Client: The target is a C1q domain-containing protein from Peribacillus: MPQTNSAFSAATQGSTVLQPLAGTLPLAKVFFPNELLDLENEYDPSTSTFTAKNSGVYLFITSLNFSPDPTGVPYQVRVQIQVNGSSVGTDDEFTRGDSGDFTLVSAKVNLNAGDTVEVFASSTTPGVLLPGKATRFEGARFPSPTA

The starting nanobody, numbered sequentially along the chain, is: QVQLQESGGGLVAAGGSLRLSCAASGNISRSWLRGWYRQAPGKERELVASIFRDVYTYYADSVKGRFTISRDNAKNTVYLAMASLKPEDTAVYYCAAVKLTTTPTEVDSPEAYKYWGQGTQVTVSS

Computed backbone of the complex, before any changes:
């Protein structure tokens, strides 16, 4: 069977959803409800969950924009890409000030068909994940070698 | 406890401008989500604009380019500057506020907002 192309891109651009982080609480699931691309219908925008239809090696990238409250206090944002609820990529960003900062995480992972991929985040201060065109969750499967 | 008070409504000719104000009192911080909704006779209440701090604004498609939401943190007040007004903008305008929690908040869902003002009438004559 020919290998189908697997790629998706989801964003928060145009979203009416604000996503708070409560500071020291556990990681919270991040939602990307605006599906921009989904070649194999593997991404469900209502749950913001990617489900692999085929086994293979995938690359996932996510970027988030966090606005803290209060401002002017050093803080840390943690972003994770999770496969079946377990982290496969994590980044921590330290910053200060009240401008939005992007935290980007990538992960190259071997998935089985049916595996799910989601994005989670936490912060050391309360605040909000801001929607926008640069706030994204994307992925693609590498082409499988035939021999 | 939070109370919201709208002002600045009135009668204006088509093509004119108005500026609505929403003053807040009580235990409210600048980090609360603030918004403007409107309700025309026989229609459901609809989002006009919302603002969170200095970093997020959202506008309904029907008002983009004509209306501007802004805030004055020192006065704990949110404004809606309305330009190029049309008769279809005629409605009662309400301001609304909510403290964000750990769950996602739909800014265009009236059920997301806990506090509401009494409303101010805007009438645009043709």
């Amino acid at each position: 069977m020919p290998q189908t192309n697997s790629a998706f891109s989801a964003a928060t651009q145009g979203s009416t959803v604000l996503q708070p982080l409560a500071g020291t609480l556990p990681l919270a699931k991040v939602f990307f409800p605006n599906e921009l691309l989904d070649l194999e219908n593997e991404y469900d925008p209502s749950t913001s969950t990617f489900t692999a239809k085929n086994s293979g090696v995938y690359l996932f990238i996510t970027s988030l924009n966090f606005s803290p409250d209060p401002t002017g206090v050093p803080y840390q944002v943690r972003v994770q890409i999770q496969v079946n609820g377990s982290s496969v990529g994590t980044d921590d960003e330290f910053t200060r000030g009240d401008s939005g900062d992007f935290t980007l995480v990538s992960a190259k992972v071997n998935l089985n068909a049916g595996d799910t991929v989601e994005v989670f985040a936490s912060s050391t201060t309360p605040g909000v994940l801001l929607p926008g065109k640069a706030t994204r969750f994307e992925g693609a499967r590498f082409p499988s070698p035939t021999a | 406890q939070v109370q919201l008070q709208e002002s600045g409504g009135g009668l204006v000719a088509a093509g004119g401008s108005l500026r609505l104000s929403c003053a807040a009192s009580g235990n409210i911080s600048r980090s609360w989500l603030r918004g403007w909704y409107r309700q025309a006779p026989g229609k459901e209440r609809e989002l006009v604009a919302s603002i969170f701090r200095d970093v997020y604004t959202y506008y309904a498609d029907s008002v983009k380019g004509r209306f501007t939401i802004s805030r004055d943190n020192a006065k704990n007040t949110v404004y809606l500057a309305m330009a190029s007004l049309k008769p279809e903008d005629t409605a009662v305008y309400y301001c609304a506020a909510v403290k964000l929690t750990t769950t996602p908040t739909e800014v265009d869902s009236p059920e997301a907002y806990k506090y509401w003002g009494q409303g101010t009438q805007v009438t645009v004559s043709s």

Consultant: All structures and binding changes here are computed predictions, not laboratory measurements.

Client: What happens with leucine in place of the binder's Ser31 and glutamate in place of Pro104?

Consultant: Predicted affinity decreases, and the variant has no reliable pose. Ser31 in CDR1 hydrogen-bonds to the target's Asp69, which leucine's side chain cannot do. Pro104 in CDR3 only grazes the target but may stiffen its loop. Either replacement could be responsible.

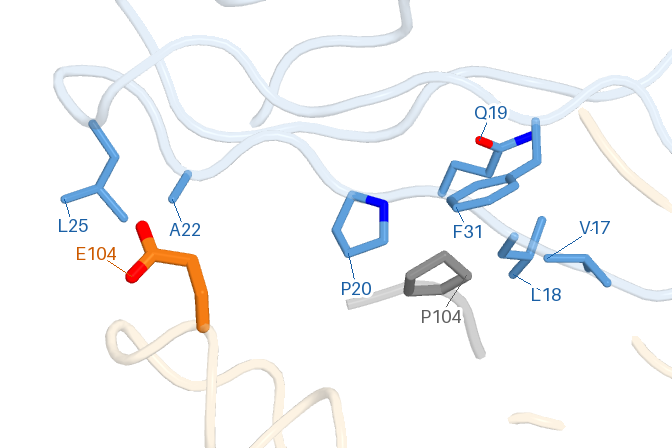
Glutamate in place of Pro104, overlaid on the parent's pose near target Val17 to Pro20 and Phe31, with the old side chain gray, the new orange and target residues blue. Here and below, any dashes link polar atoms that lie close in one sampled model; the discussion ignores those that don't recur across predictions.

Client: And serine in place of Pro104, with asparagine in place of Asp108?

Consultant: The calculation disfavors them, again without a dependable pose. Asp108 hydrogen-bonds to target Thr16, and asparagine removes its charge. Both variants lacking Pro104 fare worse, hinting that its rigidity helps, though neither isolates it.

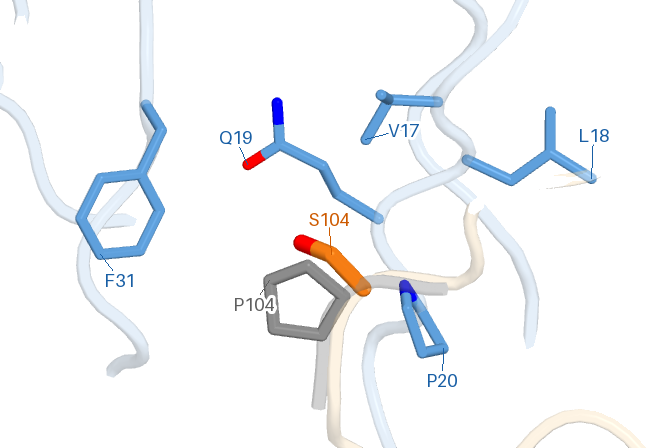
Serine in place of Pro104, beside target Val17 to Pro20 and Phe31.

Client: In CDR2, what about phenylalanine in place of Val55 and serine in place of Tyr56?

Consultant: Predicted binding is weaker, and the placement is uncertain. In the parent sequence, Val55 rests against target Leu130, while Tyr56 covers Leu18 and Pro131 and hydrogen-bonds to the Ser15 backbone. Serine probably lacks that reach, and phenylalanine may crowd its site.

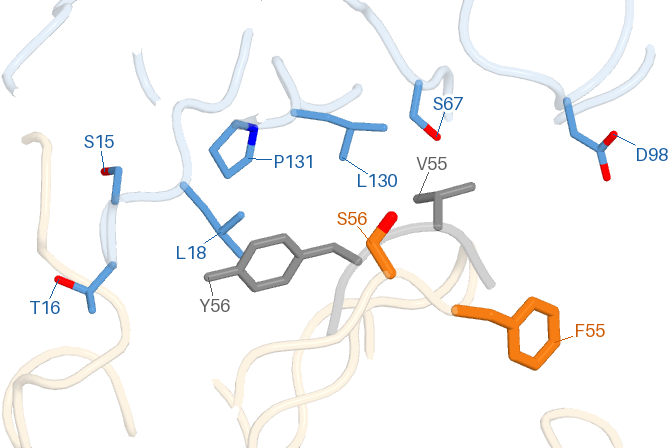
Phenylalanine and serine in place of Val55 and Tyr56, overlaid on the parent's pose near target Ser15, Leu18, Leu130 and Pro131.

Client: Valine in place of Thr105?

Consultant: This is expected to enhance affinity, so it becomes the parent sequence. Both residues make the same backbone hydrogen bond with target Leu18, and Ser31 loses some packing against target Asp69, so contacts do not explain the gain. Valine may simply suit an extended backbone.

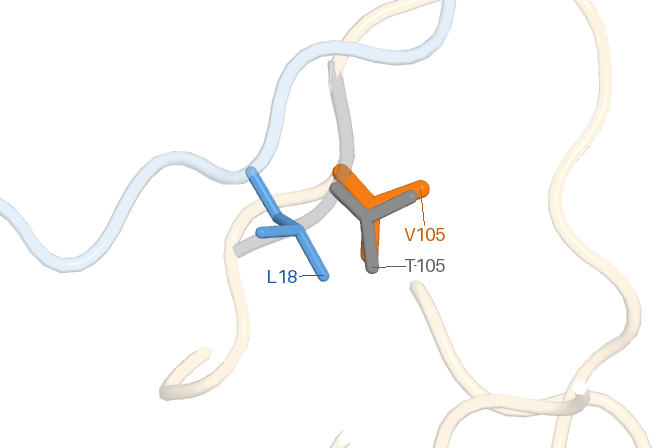
Valine in place of Thr105, beside target Leu18.

Client: Lysine in place of Ser31, plus glutamate in place of Leu33?

Consultant: Predicted affinity decreases sharply, with no trustworthy pose. Lysine might seem a match for target Asp69, but it is much longer than the serine bonded there. Glutamate meanwhile puts a charge where Leu33 brushes the target's nonpolar Leu18, which may be costly.

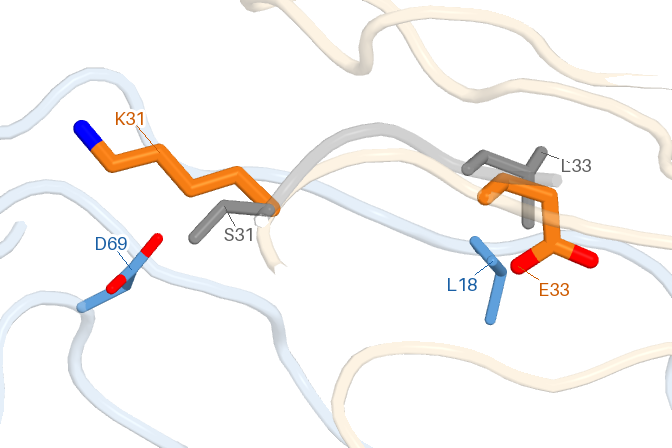
Lysine and glutamate in place of Ser31 and Leu33, near target Asp69 and Leu18.

Client: What of tyrosine in place of Leu33 and valine in place of Tyr58?

Consultant: The variant is expected to be a much weaker binder, and its orientation is unresolved. Tyr58 lies against target Thr16, which valine may not reach. Position 33 may also have little room for a ring.

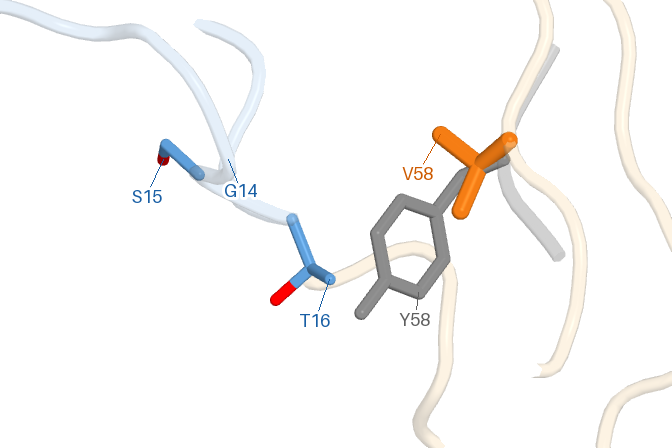
Valine in place of Tyr58, near target Gly14, Ser15 and Thr16.

Client: Isoleucine in place of Leu100?

Consultant: Predicted binding is essentially unchanged, and the parent sequence stays. Isoleucine keeps leucine's contacts with target Leu18 and Pro20 and adds Val128. Elsewhere there are trades that may cancel: binder Pro104, for instance, gains target Pro20 but loses Phe31.

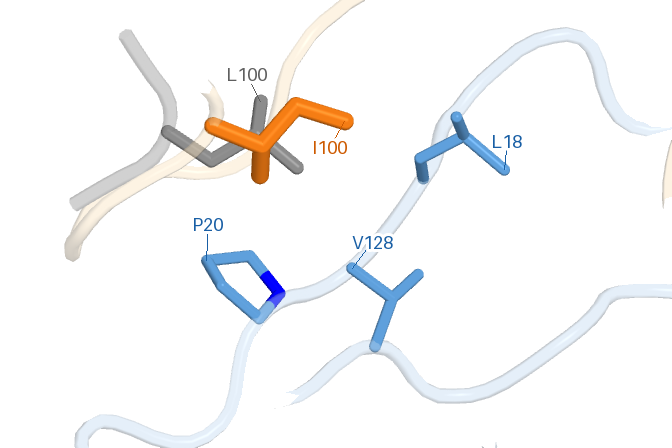
Isoleucine in place of Leu100, among target Leu18, Pro20 and Val128.

Client: Threonine in place of Tyr56, together with tyrosine in place of Val107?

Consultant: These are strongly disfavored by the calculation, which settles on no clear pose. Shortening Tyr56 again probably sacrifices its contacts with target Ser15, Leu18 and Pro131. Val107 pairs backbones with target Thr16 and nestles against it, so a bulky ring could push the chains apart.

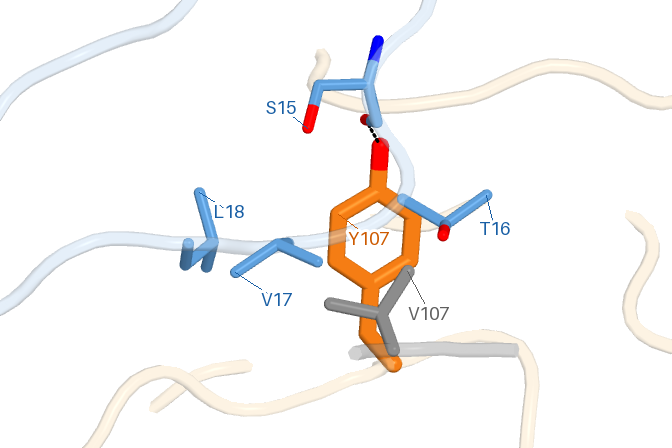
Tyrosine in place of Val107, along target Ser15 to Leu18.

Client: How about tyrosine in place of Phe52 and aspartate in place of Glu106?

Consultant: Predicted affinity increases, and both enter the parent sequence. Tyrosine covers target Leu18 and Val128 as phenylalanine does, and aspartate retains the hydrogen bond to Thr16 and the contact with Val17. These unchanged contacts reveal neither the cause nor which replacement matters.

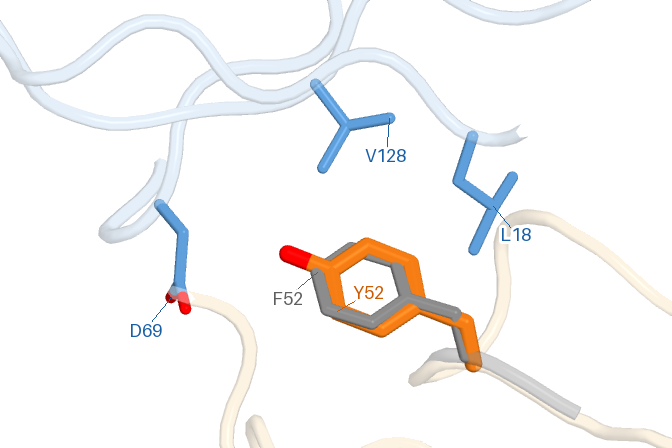
Tyrosine in place of Phe52, near target Leu18, Asp69 and Val128.

Client: Valine in place of Tyr52, with proline in place of Arg53?

Consultant: Predicted binding is far weaker. Valine only skims target Leu18 and loses Val128. Arg53 hydrogen-bonds to target Ser67 and the Pro68 backbone and forms a salt bridge with Asp69, whereas proline holds no stable contact. Val55 also leaves target Leu130, suggesting that CDR2 loosens more broadly.

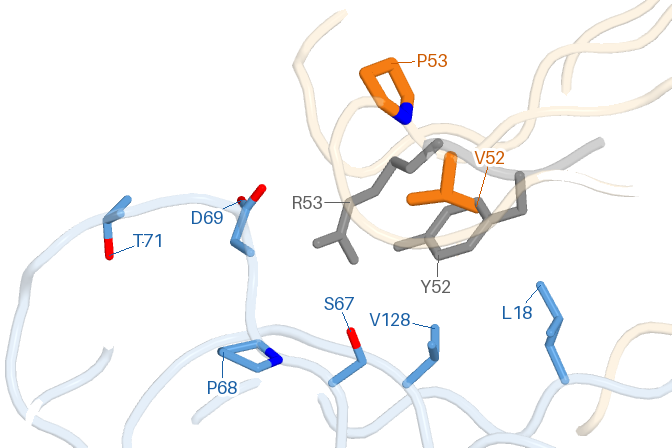
Valine and proline in place of Tyr52 and Arg53, near target Leu18, Ser67 to Asp69 and Val128.

Client: Suppose valine in place of Tyr52 comes with asparagine in place of Asp106?

Consultant: That is expected to reduce affinity greatly. Asparagine preserves the contacts with target Thr16 and Val17, but valine hardly reaches Leu18 or Val128, and Val55 again loses target Leu130. The missing ring is the likelier cause, although the lost charge could contribute.

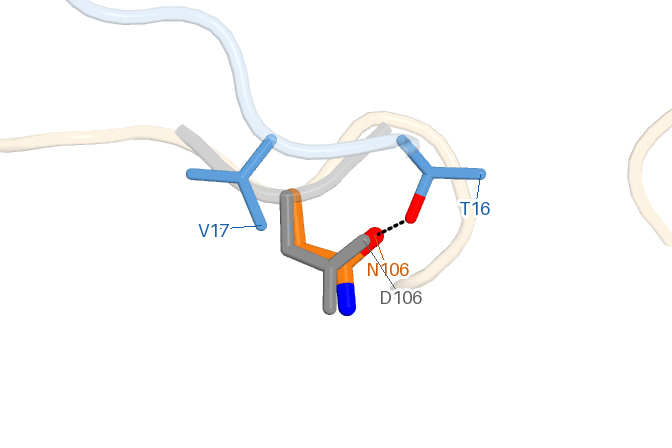
Asparagine in place of Asp106, beside target Thr16 and Val17.

Client: And arginine in place of Tyr52, with threonine in place of Val55?

Consultant: Predicted affinity decreases steeply. Arginine keeps target Val128 and gains a salt bridge with Asp69, but abandons Leu18. Threonine trades target Leu130 for a hydrogen bond to Ser67. Binder Tyr56 picks up Leu130, while Arg53 loses its bonds to target Ser67 and Pro68. The new polar contacts apparently displace more useful ones.

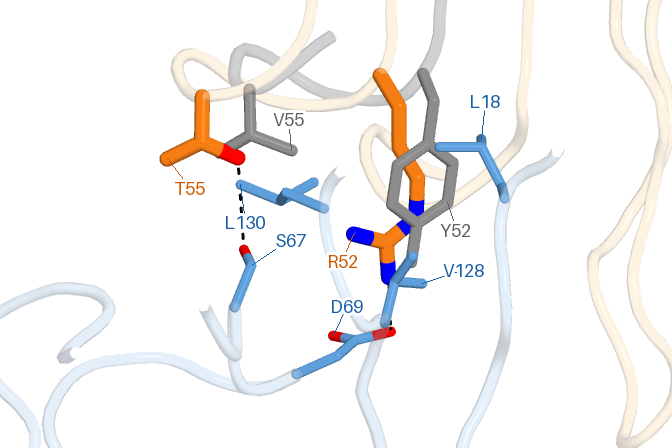
Arginine and threonine in place of Tyr52 and Val55, near target Leu18, Ser67, Asp69, Val128 and Leu130.

Client: Lysine in place of Arg53, along with isoleucine in place of Leu100?

Consultant: The calculation favors this variant, making it the parent sequence. Lysine keeps the hydrogen bonds to target Ser67 and Pro68 without the Asp69 salt bridge. Isoleucine settles against target Leu18, Pro20 and Val128, where leucine now makes only glancing contact, and Tyr52 gains target Leu130. Isoleucine alone made no difference in an earlier parent, so the gain may depend on lysine or on the replacements adopted since.

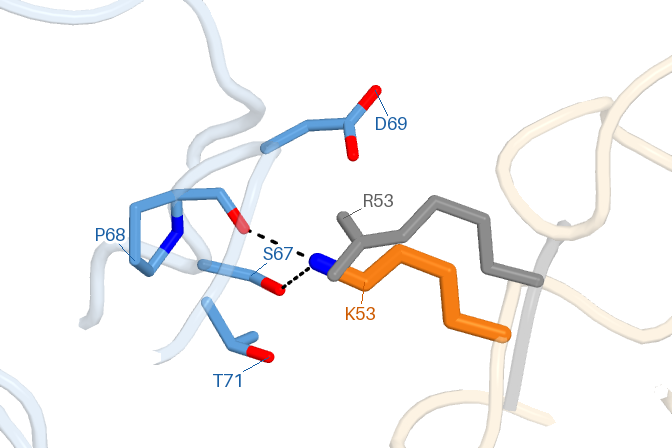
Lysine in place of Arg53, near target Ser67, Pro68, Asp69 and Thr71.

Client: What about lysine in place of Thr103 and threonine in place of Asp108?

Consultant: Predicted affinity holds about level, so neither is kept. Either residue at 103 merely brushes target Pro20, and either at 108 leans on target Thr16. Both positions seem tolerant.

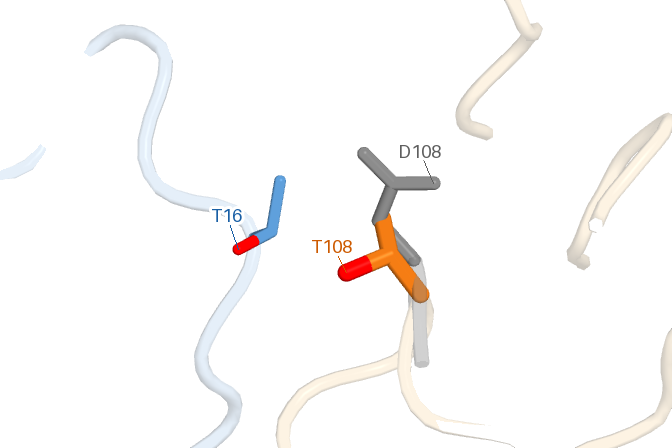
Threonine in place of Asp108, beside target Thr16.

Client: Valine in place of Ile100?

Consultant: This variant is expected to be a weaker binder. One carbon shorter, valine keeps target Pro20 and Val128 but loses Leu18. Binder Leu33 gains contact with that leucine, apparently without compensating.

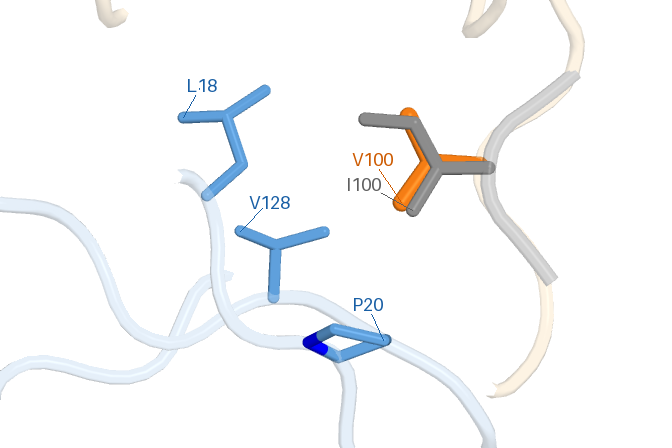
Valine in place of Ile100, among target Leu18, Pro20 and Val128.

Client: Which design comes out best overall?

Consultant: The one carrying Tyr52, Lys53, Ile100, Val105 and Asp106. Its predicted binding is far stronger than the starting design's, though confidence in its interface is only moderate. Its sequence is: QVQLQESGGGLVAAGGSLRLSCAASGNISRSWLRGWYRQAPGKERELVASIYKDVYTYYADSVKGRFTISRDNAKNTVYLAMASLKPEDTAVYYCAAVKITTTPVDVDSPEAYKYWGQGTQVTVSS

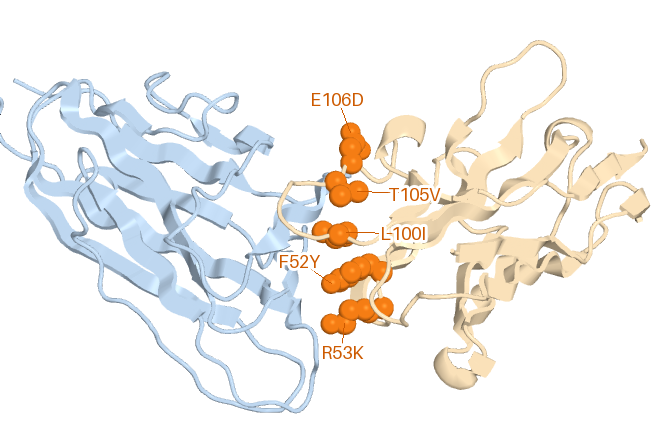
The final complex, with the target pale blue, the binder pale orange and side chains that differ from the start as orange spheres.

Client: So what does this target want from a binder?

Consultant: The predictions favor covering its nonpolar patch of Leu18, Pro20, Val128, Leu130 and Pro131. The binder does this with aromatic rings at 52 and 56, a compact hydrophobic residue at 55 and isoleucine at 100. In CDR3, valines at 105 and 107 pair backbones with target Leu18 and Thr16, while Asp106 hydrogen-bonds to Thr16 and CDR2's Tyr58 rests against it. On the polar side, the calculation favors a long hydrogen-bond donor such as lysine at 53 for target Ser67 and Pro68, and retaining the small Ser31 for target Asp69.

The predictions argue against shortening Ile100. Less certainly, since these replacements come in pairs, they discourage shrinking the aromatic residues, adding bulk at 55 or 107, replacing Leu33 or Pro104, and giving up coverage of target Leu18 for a salt bridge.